# Nanobody mutants against 7,8-dihydroneopterin aldolase

Target, 7,8-dihydroneopterin aldolase: MNDKIFLEGMRFYGYHGVLEAENEIGQIFLVDIYLTLDLKDAGESDSVFETVNYADVYEDVKEIMEGTPVNLLEHLAEHIAKRINSHYNRVMETRVRITKENPPIPGHYKGVGIEITRVNQS

Starting nanobody, numbered sequentially along the chain: QVQLVESGGGLVQAGGSLRLSCAASGIDGRITSMAWYRQDPGKQRALVARIRETGYINYDDSVKGRFTISRDNAKNTVHLQMNSLKPEDTAVYYCNAWVYGEFDDYWGQGTQVTVSS

Modelled complex:
Amino acid sequence: MNDKIFLEGMRFYGYHGVLEAENEIGQIFLVDIYLTLDLKDAGESDSVFETVNYADVYEDVKEIMEGTPVNLLEHLAEHIAKRINSHYNRVMETRVRITKENPPIPGHYKGVGIEITRVNQS
Amino acid sequence: QVQLVESGGGLVQAGGSLRLSCAASGIDGRITSMAWYRQDPGKQRALVARIRETGYINYDDSVKGRFTISRDNAKNTVHLQMNSLKPEDTAVYYCNAWVYGEFDDYWGQGTQVTVSS
């Protein structure tokens, strides 16, 4: 199954990280989400009841990203995947990518981040 | 300490109705959603219905039109009205709640619903 719903380029201002500068000044976190599910029935029926509402998914992500600061991007991503897999029976697999575009880390790069994939077990 | 206490389960004949209730206590924070899940033997819990503090409601396809979820935000209580029950609705039903900013959700102990043919 390769059908996906995606939310790309979600931007949140947050204070997550292990560095004092990150916790005091904050930064923009970029979040990308890809949900694997079967979209055939929704496409054929034009029924919102046959798919996942990405407005709901956005609110799930926002609540986590704008919540209490945490140390690791891995923790944020795990939280997001857990929440989505719990909330939506139709989702087979959740992929979460979180990027710090301008971390207070010396170097020349577009950003640093992590990406995880979590299968929804049922 | 946080407690979710379910009530209203039991034995009912096919075509009948039950009303499940769940009261949350001991939560220090804002409950952002409450839900009902079911568990079949050997399977993970699966969402039946969820109601968010914003009023958004999600139902599993198998219960649409038969079940209605509602929430009393003042009492931190969620209800599931189960109409037109079928034998395949037989399961343990669990109350679930998410609290703003918390990683883990909360679960009740579960209540058995048995629908006889």
């Amino acid at each position: 199954m390769n059908d996906k719903i995606f939310l790309e380029g979600m931007r949140f201002y947050g204070y997550h990280g292990v560095l004092e500068a990150e916790n005091e000044i904050g930064q923009i976190f970029l979040v990308d989400i890809y949900l694997t599910l079967d979209l055939k029935d929704a496409g054929e029926s034009d029924s919102v009841f046959e798919t996942v509402n990405y407005a709901d998914v956005y609110e799930d992500v926002k609540e986590i990203m704008e919540g209490t600061p945490v140390n690791l991007l891995e923790h944020l991503a795990e939280h997001i995947a857990k929440r989505i897999n719990s909330h939506y029976n139709r989702v087979m697999e959740t992929r979460v990518r979180i990027t710090k575009e301008n971390p207070p880390i010396p170097g020349h790069y577009k950003g640093v981040g992590i990406e995880i994939t979590r299968v929804n077990q049922s | 300490q946080v407690q979710l206490v379910e009530s209203g389960g039991g034995l009912v004949q096919a075509g009948g109705s039950l009303r499940l209730s769940c009261a949350a206590s001991g939560i220090d924070g804002r409950i952002t959603s409450m839900a009902w899940y079911r568990q079949d033997p050997g399977k993970q819990r699966a969402l039946v219905a969820r109601i968010r503090e914003t009023g958004y409601i999600n139902y599993d396809d198998s219960v649409k039109g038969r079940f209605t979820i509602s929430r009393d935000n003042a009492k931190n209580t969620v209800h599931l009205q189960m109409n037109s029950l079928k034998p395949e609705d037989t399961a343990v039903y669990y109350c679930n709640a998410w609290v703003y900013g918390e990683f883990d959700d909360y679960w009740g102990q579960g209540t058995q619903v048995t629908v006889s043919s």

All structures and binding effects described here are predicted by computation, not measured at the bench.

## 1. W98Y

W98Y, in the binder's CDR3, comes out ahead of the starting design in the prediction. Like the tryptophan, the tyrosine lies against target R83 and H87, although it drops the hydrogen bond to H87. Elsewhere, binder N58 gains a hydrogen bond to the target's H87 backbone and binder F103 reaches target I64, while binder D104 loses its salt bridge to target K82. One like-charge pairing disappears and another appears. The smaller ring may let neighboring residues settle better, but these mixed changes give no clear cause. The mutant becomes the parent.

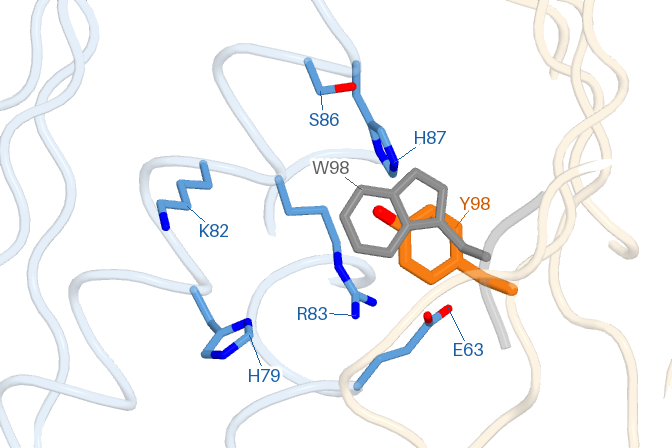
W98Y near target H79, R83 and H87, with the old side chain in gray, the new one in orange and target residues in blue. Each close-up shows one of several predicted models, with close polar atoms joined by dashes; some don't hold up in repeat predictions, and the text doesn't count them.

## 2. T32E and R50I

Combining T32E in CDR1 with R50I in CDR2 is predicted to diminish binding sharply. T32 touches and hydrogen-bonds to target E63 in the parent. In the mutant's shifted pose, E32 instead forms a salt bridge with target R83 and a hydrogen bond with H87, but sits near the like-charged D60. I50 keeps the arginine's contact with target H87 without its hydrogen bond, and binder Y37 loses its bonds to target S86. Either repulsion or the lost bonds could account for the result, and neither mutation is kept.

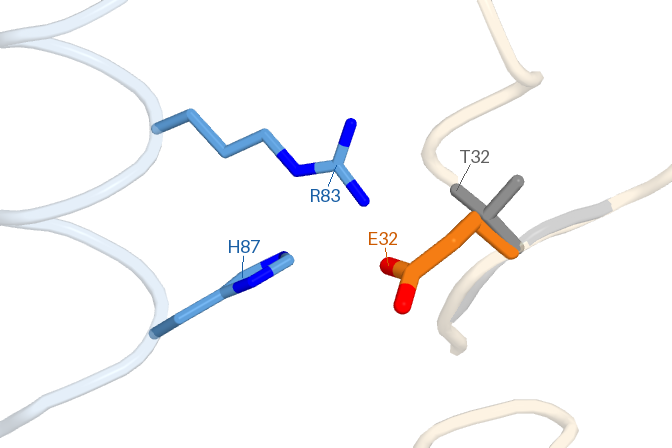
T32E with target R83 and H87, the old binder laid onto the new pose.

## 3. Y98K

Y98K scores far below the parent, and no reliable binding pose emerges. Y98 rests against target R83 and H87. Lysine removes that flat ring and brings a positive charge toward the target's arginine, both plausible reasons for the loss. The tyrosine stays.

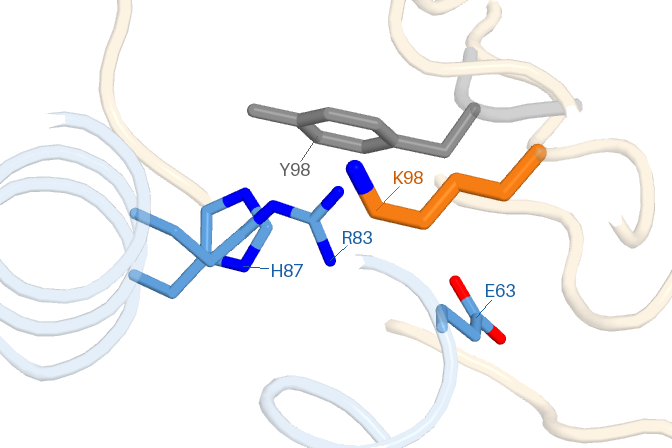
Y98K with target E63, R83 and H87.

## 4. I31R and F103Y

Together, I31R in CDR1 and F103Y in CDR3 are predicted to stabilize the complex. I31 has no consistent partner, whereas R31 forms a salt bridge with target E66, despite lying near the positive K62. F103 contacts target I64, V70, H75, L76 and H79, with a backbone hydrogen bond to R83. Y103 lies along target H75, H79 and K82, and its backbone now bonds to K82.

The pose shifts, and binder S33 takes over from T32 in hydrogen-bonding to target E63. The new charge pair and the reseated ring may both help, but their contributions cannot be separated. Both mutations enter the parent.

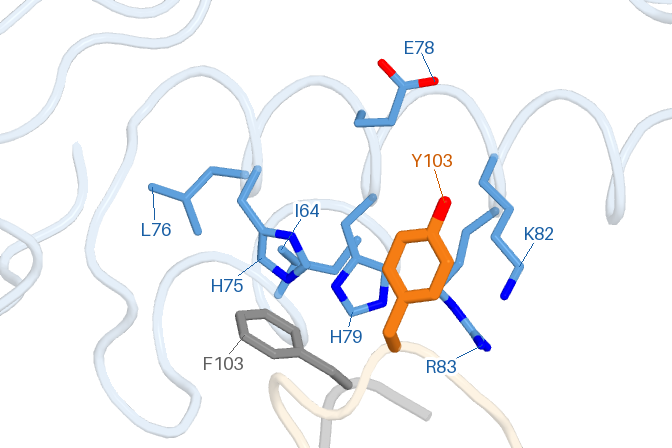
F103Y among target I64, H75, L76, H79, K82 and R83.

## 5. R52Y and Y56V

The CDR2 pair R52Y and Y56V falls far behind in the prediction, with no dependable placement on the target. In the parent, R52 forms salt bridges with target D56, D60 and E63. Binder Y56 hydrogen-bonds to target N53 and covers A55, D56 and E59. The mutant probably gives up both charge complementarity and ring contact along this acidic helix, and it is discarded.

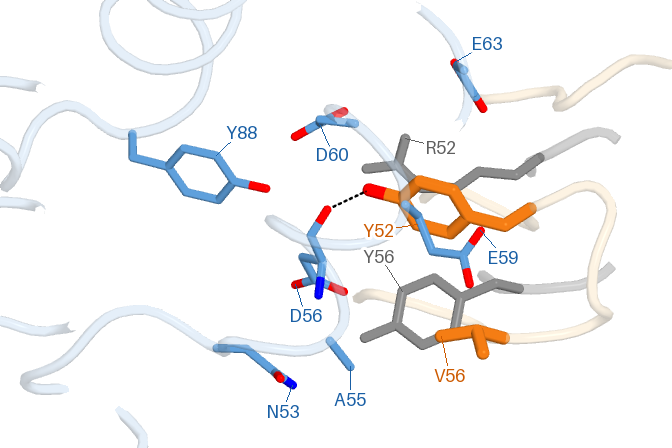
R52Y and Y56V with target N53, A55, D56, E59, D60 and E63.

## 6. N58Q and D105N

N58Q in CDR2 with D105N in CDR3 is predicted to destabilize the complex severely, leaving its geometry uncertain. The parent's N58 hydrogen-bonds to target D56, and its D105 pairs with target R83. Glutamine moves the amide farther out, and asparagine lacks the charge needed for a salt bridge. Either change could be responsible, and the parent is retained.

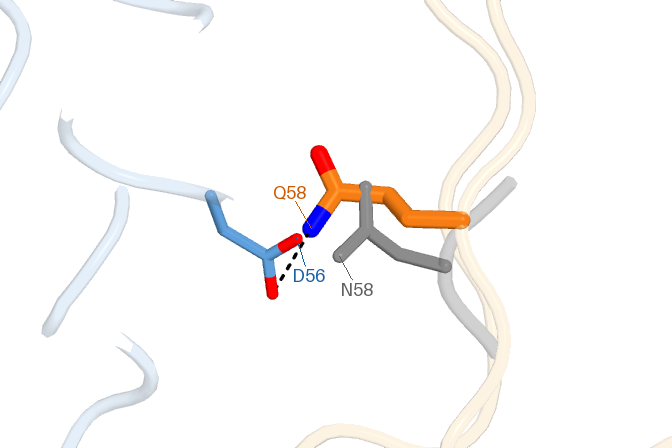
N58Q beside target D56.

## 7. Y98F

Y98F scores well below the parent and yields no trustworthy pose. In the current parent, Y98 sits among target E63, H79 and R83 and hydrogen-bonds to H79. Phenylalanine differs only in lacking the hydroxyl, which suggests that a ring alone is insufficient in this polar setting. The original tryptophan also had a hydrogen-bonding group. Y98 remains.

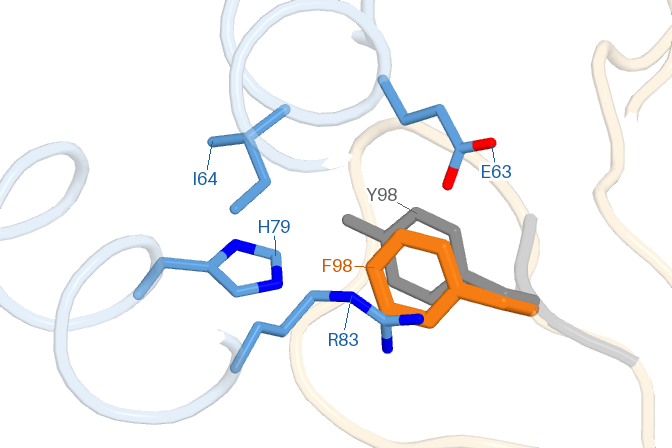
Y98F with target E63, I64, H79 and R83, the mutant laid onto the parent's pose.

## 8. T54S and G101D

With T54S in CDR2 and G101D in CDR3, the mutant comes out far behind in the prediction and cannot be placed with confidence. T54 only grazes target E59 and K62, whereas G101 makes a backbone-to-backbone hydrogen bond with target E63. Aspartate adds bulk and negative charge at this close approach to an acidic residue. It is the likelier cause, although it is not tested alone. Both mutations are dropped.

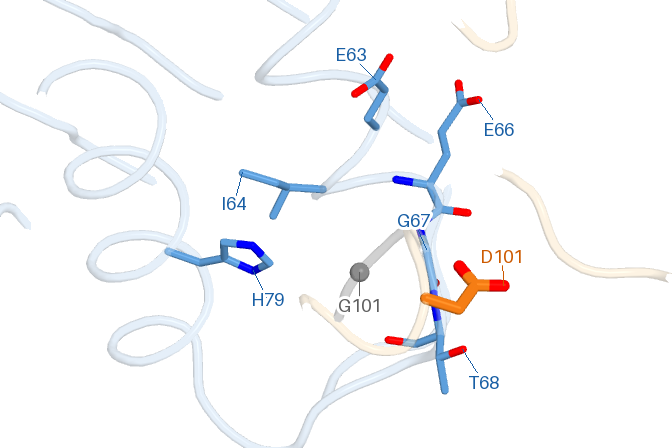
G101D near target E63, E66, G67 and T68, the mutant laid onto the parent's pose.

## 9. G101S

G101S alone is predicted to diminish binding greatly, and its pose is unresolved. Even a small, neutral side chain is poorly tolerated where the binder's backbone meets that of target E63. Charge therefore need not explain the result with aspartate. The loop may depend on glycine's small size or its access to unusual backbone angles, and G101 is kept.

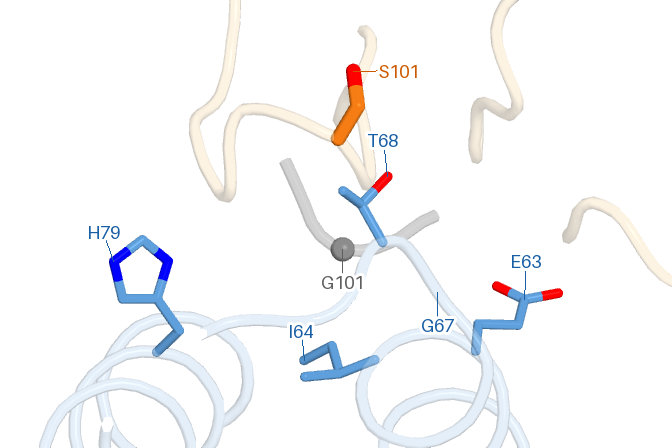
G101S near target E63, I64, G67 and T68.

## 10. Y100R and Y103K

The CDR3 mutations Y100R and Y103K together score far below the parent, with no convincing arrangement of the complex. Y100 leans on target E63 and E66, and Y103 on target H75, H79 and K82. Flexible, charged chains may replace these ring surfaces poorly, even though R100 would have acidic neighbors. K103 could also repel target K82. The parent is unchanged.

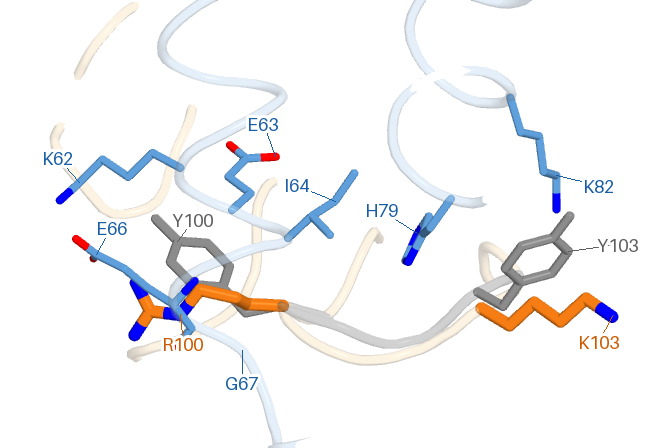
Y100R and Y103K with target E63, E66, H79 and K82, the mutant laid onto the parent's pose.

## 11. R31Y and Y100K

A large predicted destabilization follows R31Y and Y100K. Y31 finds no lasting partner, so the salt bridge from R31 to target E66 is gone. K100 still touches target E63 but loses the tyrosine's contact with E66, and it forms no salt bridge with either. The pose shifts, moving the hydrogen bond of binder S33 from target E63 to H87. Losing hold of this acidic stretch may explain the decline, and the mutant is set aside.

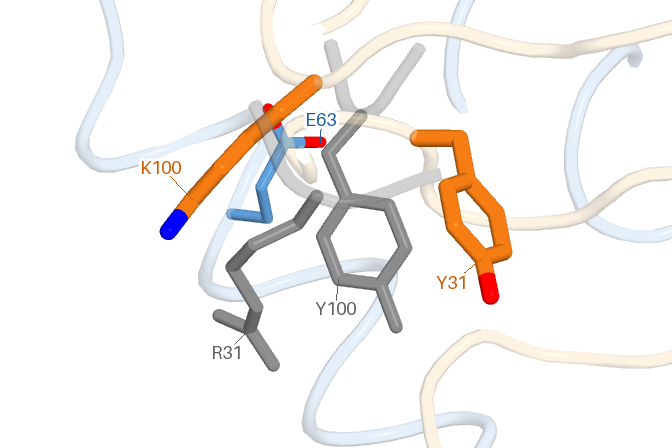
Y100K and R31Y with target E63, the old binder laid onto the new pose.

## 12. R52K and D104S

R52K with D104S is predicted to diminish binding steeply, and the model settles on no firm pose. In the parent, R52 engages target D56, D60 and E63, while D104 in CDR3 again forms a salt bridge with target K82. Lysine preserves the charge but not the shape of arginine, and serine removes the acid opposite K82. Neither mutation is carried forward.

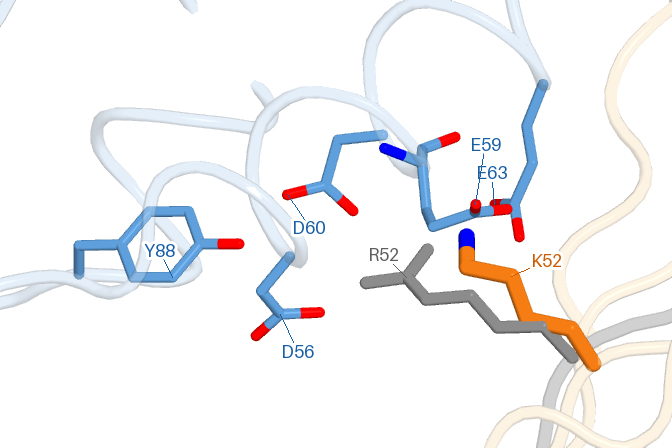
R52K with target D56, E59, D60 and E63, the mutant laid onto the parent's pose.

## 13. R50K and D104S

Pairing R50K with D104S puts the mutant far behind in the prediction, without a credible pose. R50 hydrogen-bonds to target H87, though it lies near the like-charged R83. Lysine keeps the positive charge and may not reproduce that bond. D104S again removes the partner of target K82, but it is never tested alone, so its share of the loss is unknown. The parent stands.

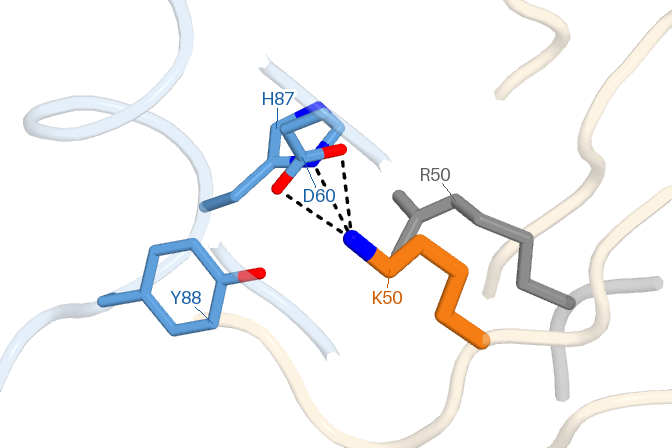
R50K near target D60, H87 and Y88.

## 14. R52K

On its own, R52K scores far below the parent. The binder adopts a different pose, in which K52 hydrogen-bonds to target N71 and the backbone of G17 instead of pairing with D56, D60 and E63. Positive charge alone thus appears insufficient. Arginine's broad guanidinium group can bridge neighboring carboxylates in a way that lysine's single amine probably cannot, and R52 is retained.

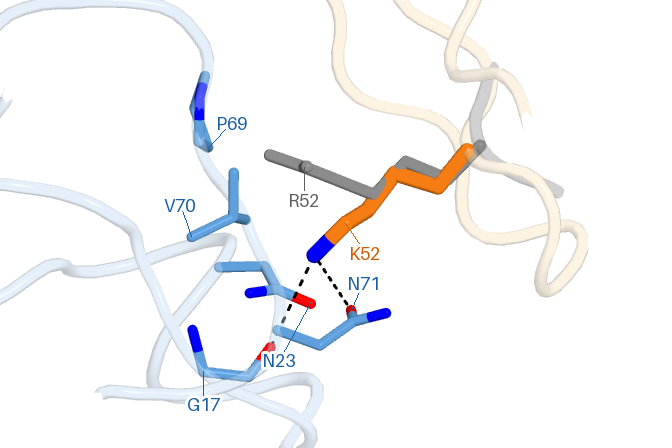
R52K with target G17, V70 and N71, the old binder laid onto the new pose.

## 15. R52N

R52N is predicted to destabilize the complex strongly, and no well-defined pose results. Asparagine is short and neutral, so it cannot replace the salt bridges to target D56, D60 and E63. Together with the lysine mutant, this suggests a need for arginine's charge, reach and shape. The mutation is rejected.

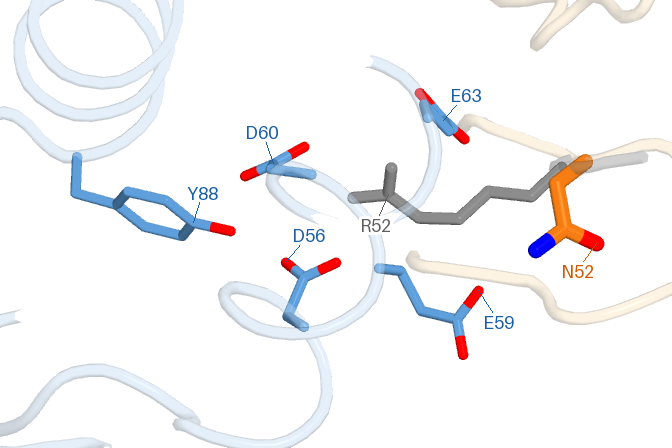
R52N with target D56, E59, D60 and E63, the mutant laid onto the parent's pose.

## 16. S33T and Y100F

S33T in CDR1 and Y100F in CDR3 are jointly predicted to boost binding. T33 preserves the serine's hydrogen bond to target E63 while adding a methyl group. F100 stays against target E63, loses contact with E66 and gains a backbone-to-backbone hydrogen bond with T68. The like-charge approaches of binder R31 to target K62 and of binder R50 to target R83 also disappear. Slightly better seating may underlie the gain, though neither mutation can be credited alone. Unlike Y98, this tyrosine can spare its hydroxyl, at least alongside T33. The double mutant becomes the parent.

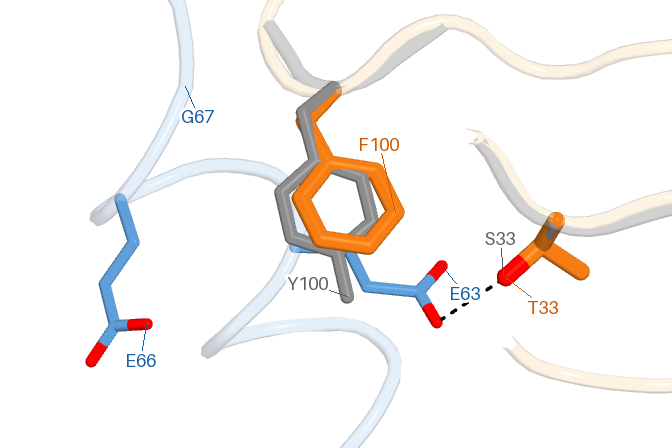
Y100F and S33T with target E63, E66 and G67.

## 17. N58Y and Y98T

N58Y with Y98T comes out well behind the new parent in the prediction, and its placement is unreliable. A bulky ring replaces the small amide that hydrogen-bonds to target D56. At position 98, threonine offers a hydroxyl but probably lacks the reach to bond with target H79 or to fill the space between E63 and R83. Both mutations are discarded.

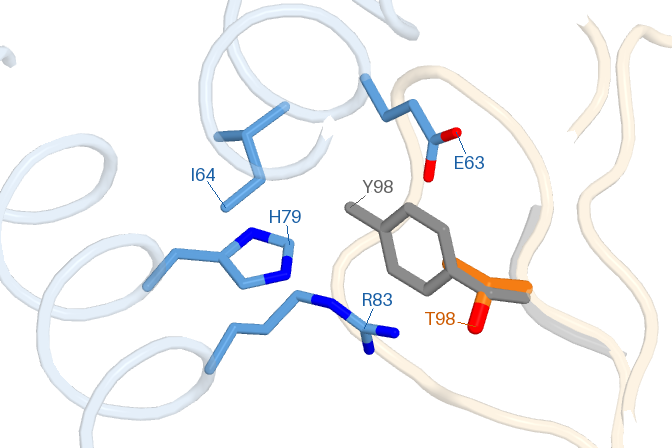
Y98T with target E63, I64, H79 and R83, the mutant laid onto the parent's pose.

## 18. R52H and Y98N

The combination of R52H and Y98N scores far below the parent and gives no assured pose. R52 now forms salt bridges with target D60 and E63 and hydrogen-bonds to the backbone of D56, a role that the shorter, mostly neutral histidine is unlikely to fill. Asparagine removes the ring that Y98 places among target E63, H79 and R83. Both positions are also sensitive to single mutations, so either could explain the loss. The parent is kept.

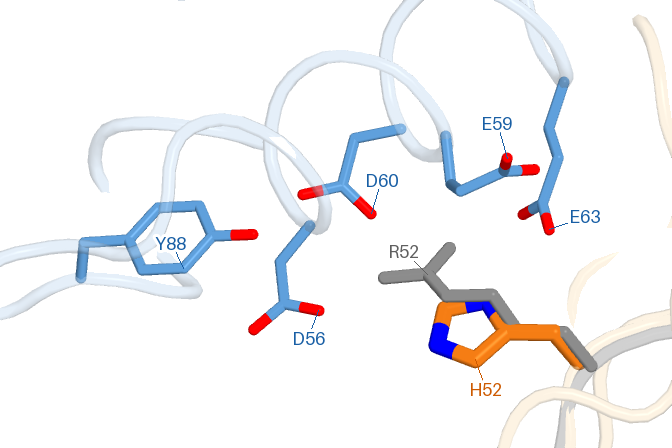
R52H with target D56, E59, D60 and E63, the mutant laid onto the parent's pose.

## Final design and target preferences

The best design is mutant 16, which carries I31R, S33T, W98Y, Y100F and F103Y. It comes out far ahead of the starting design in the prediction, with a confidently modelled interface.

Final sequence: QVQLVESGGGLVQAGGSLRLSCAASGIDGRRTTMAWYRQDPGKQRALVARIRETGYINYDDSVKGRFTISRDNAKNTVHLQMNSLKPEDTAVYYCNAYVFGEYDDYWGQGTQVTVSS

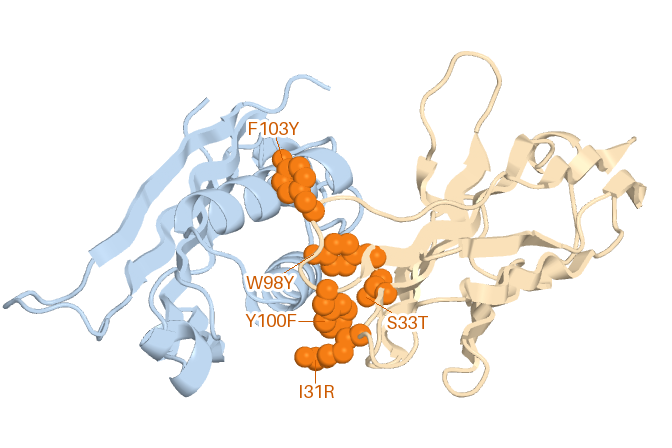
The whole final complex, with the target in pale blue, the binder in pale orange and the side chains that differ from the start as orange spheres.

The predictions favor a binder that matches two differently charged helical surfaces. On the acidic stretch from target D56 to E66, they favor arginine at binder position 52, opposite D60 and E63. The best design supports it with R31 opposite target E66, a small hydroxyl side chain at 33 for target E63, and Y56 and N58 bonding to target D56. Along the more basic stretch from target H75 to H87, it sets D104 and D105 against K82 and R83, and R50 against H87. The evidence for these supporting residues comes from paired mutations or contacts alone.

In CDR3, the predictions favor a hydrogen-bonding ring at 98, with tyrosine the best of those tried, and glycine at 101, where the backbones meet. Aromatic side chains also appear to suit position 100, against target E63, and position 103, along target H75, H79 and K82. The changes to avoid are replacing R52, even with lysine, stripping the hydroxyl or ring from Y98, and adding a side chain at 101. Less certainly, the predictions also disfavor exchanging the rings at 100 and 103 for flexible charged chains, neutralizing D104 or D105, and placing an acid near target D60.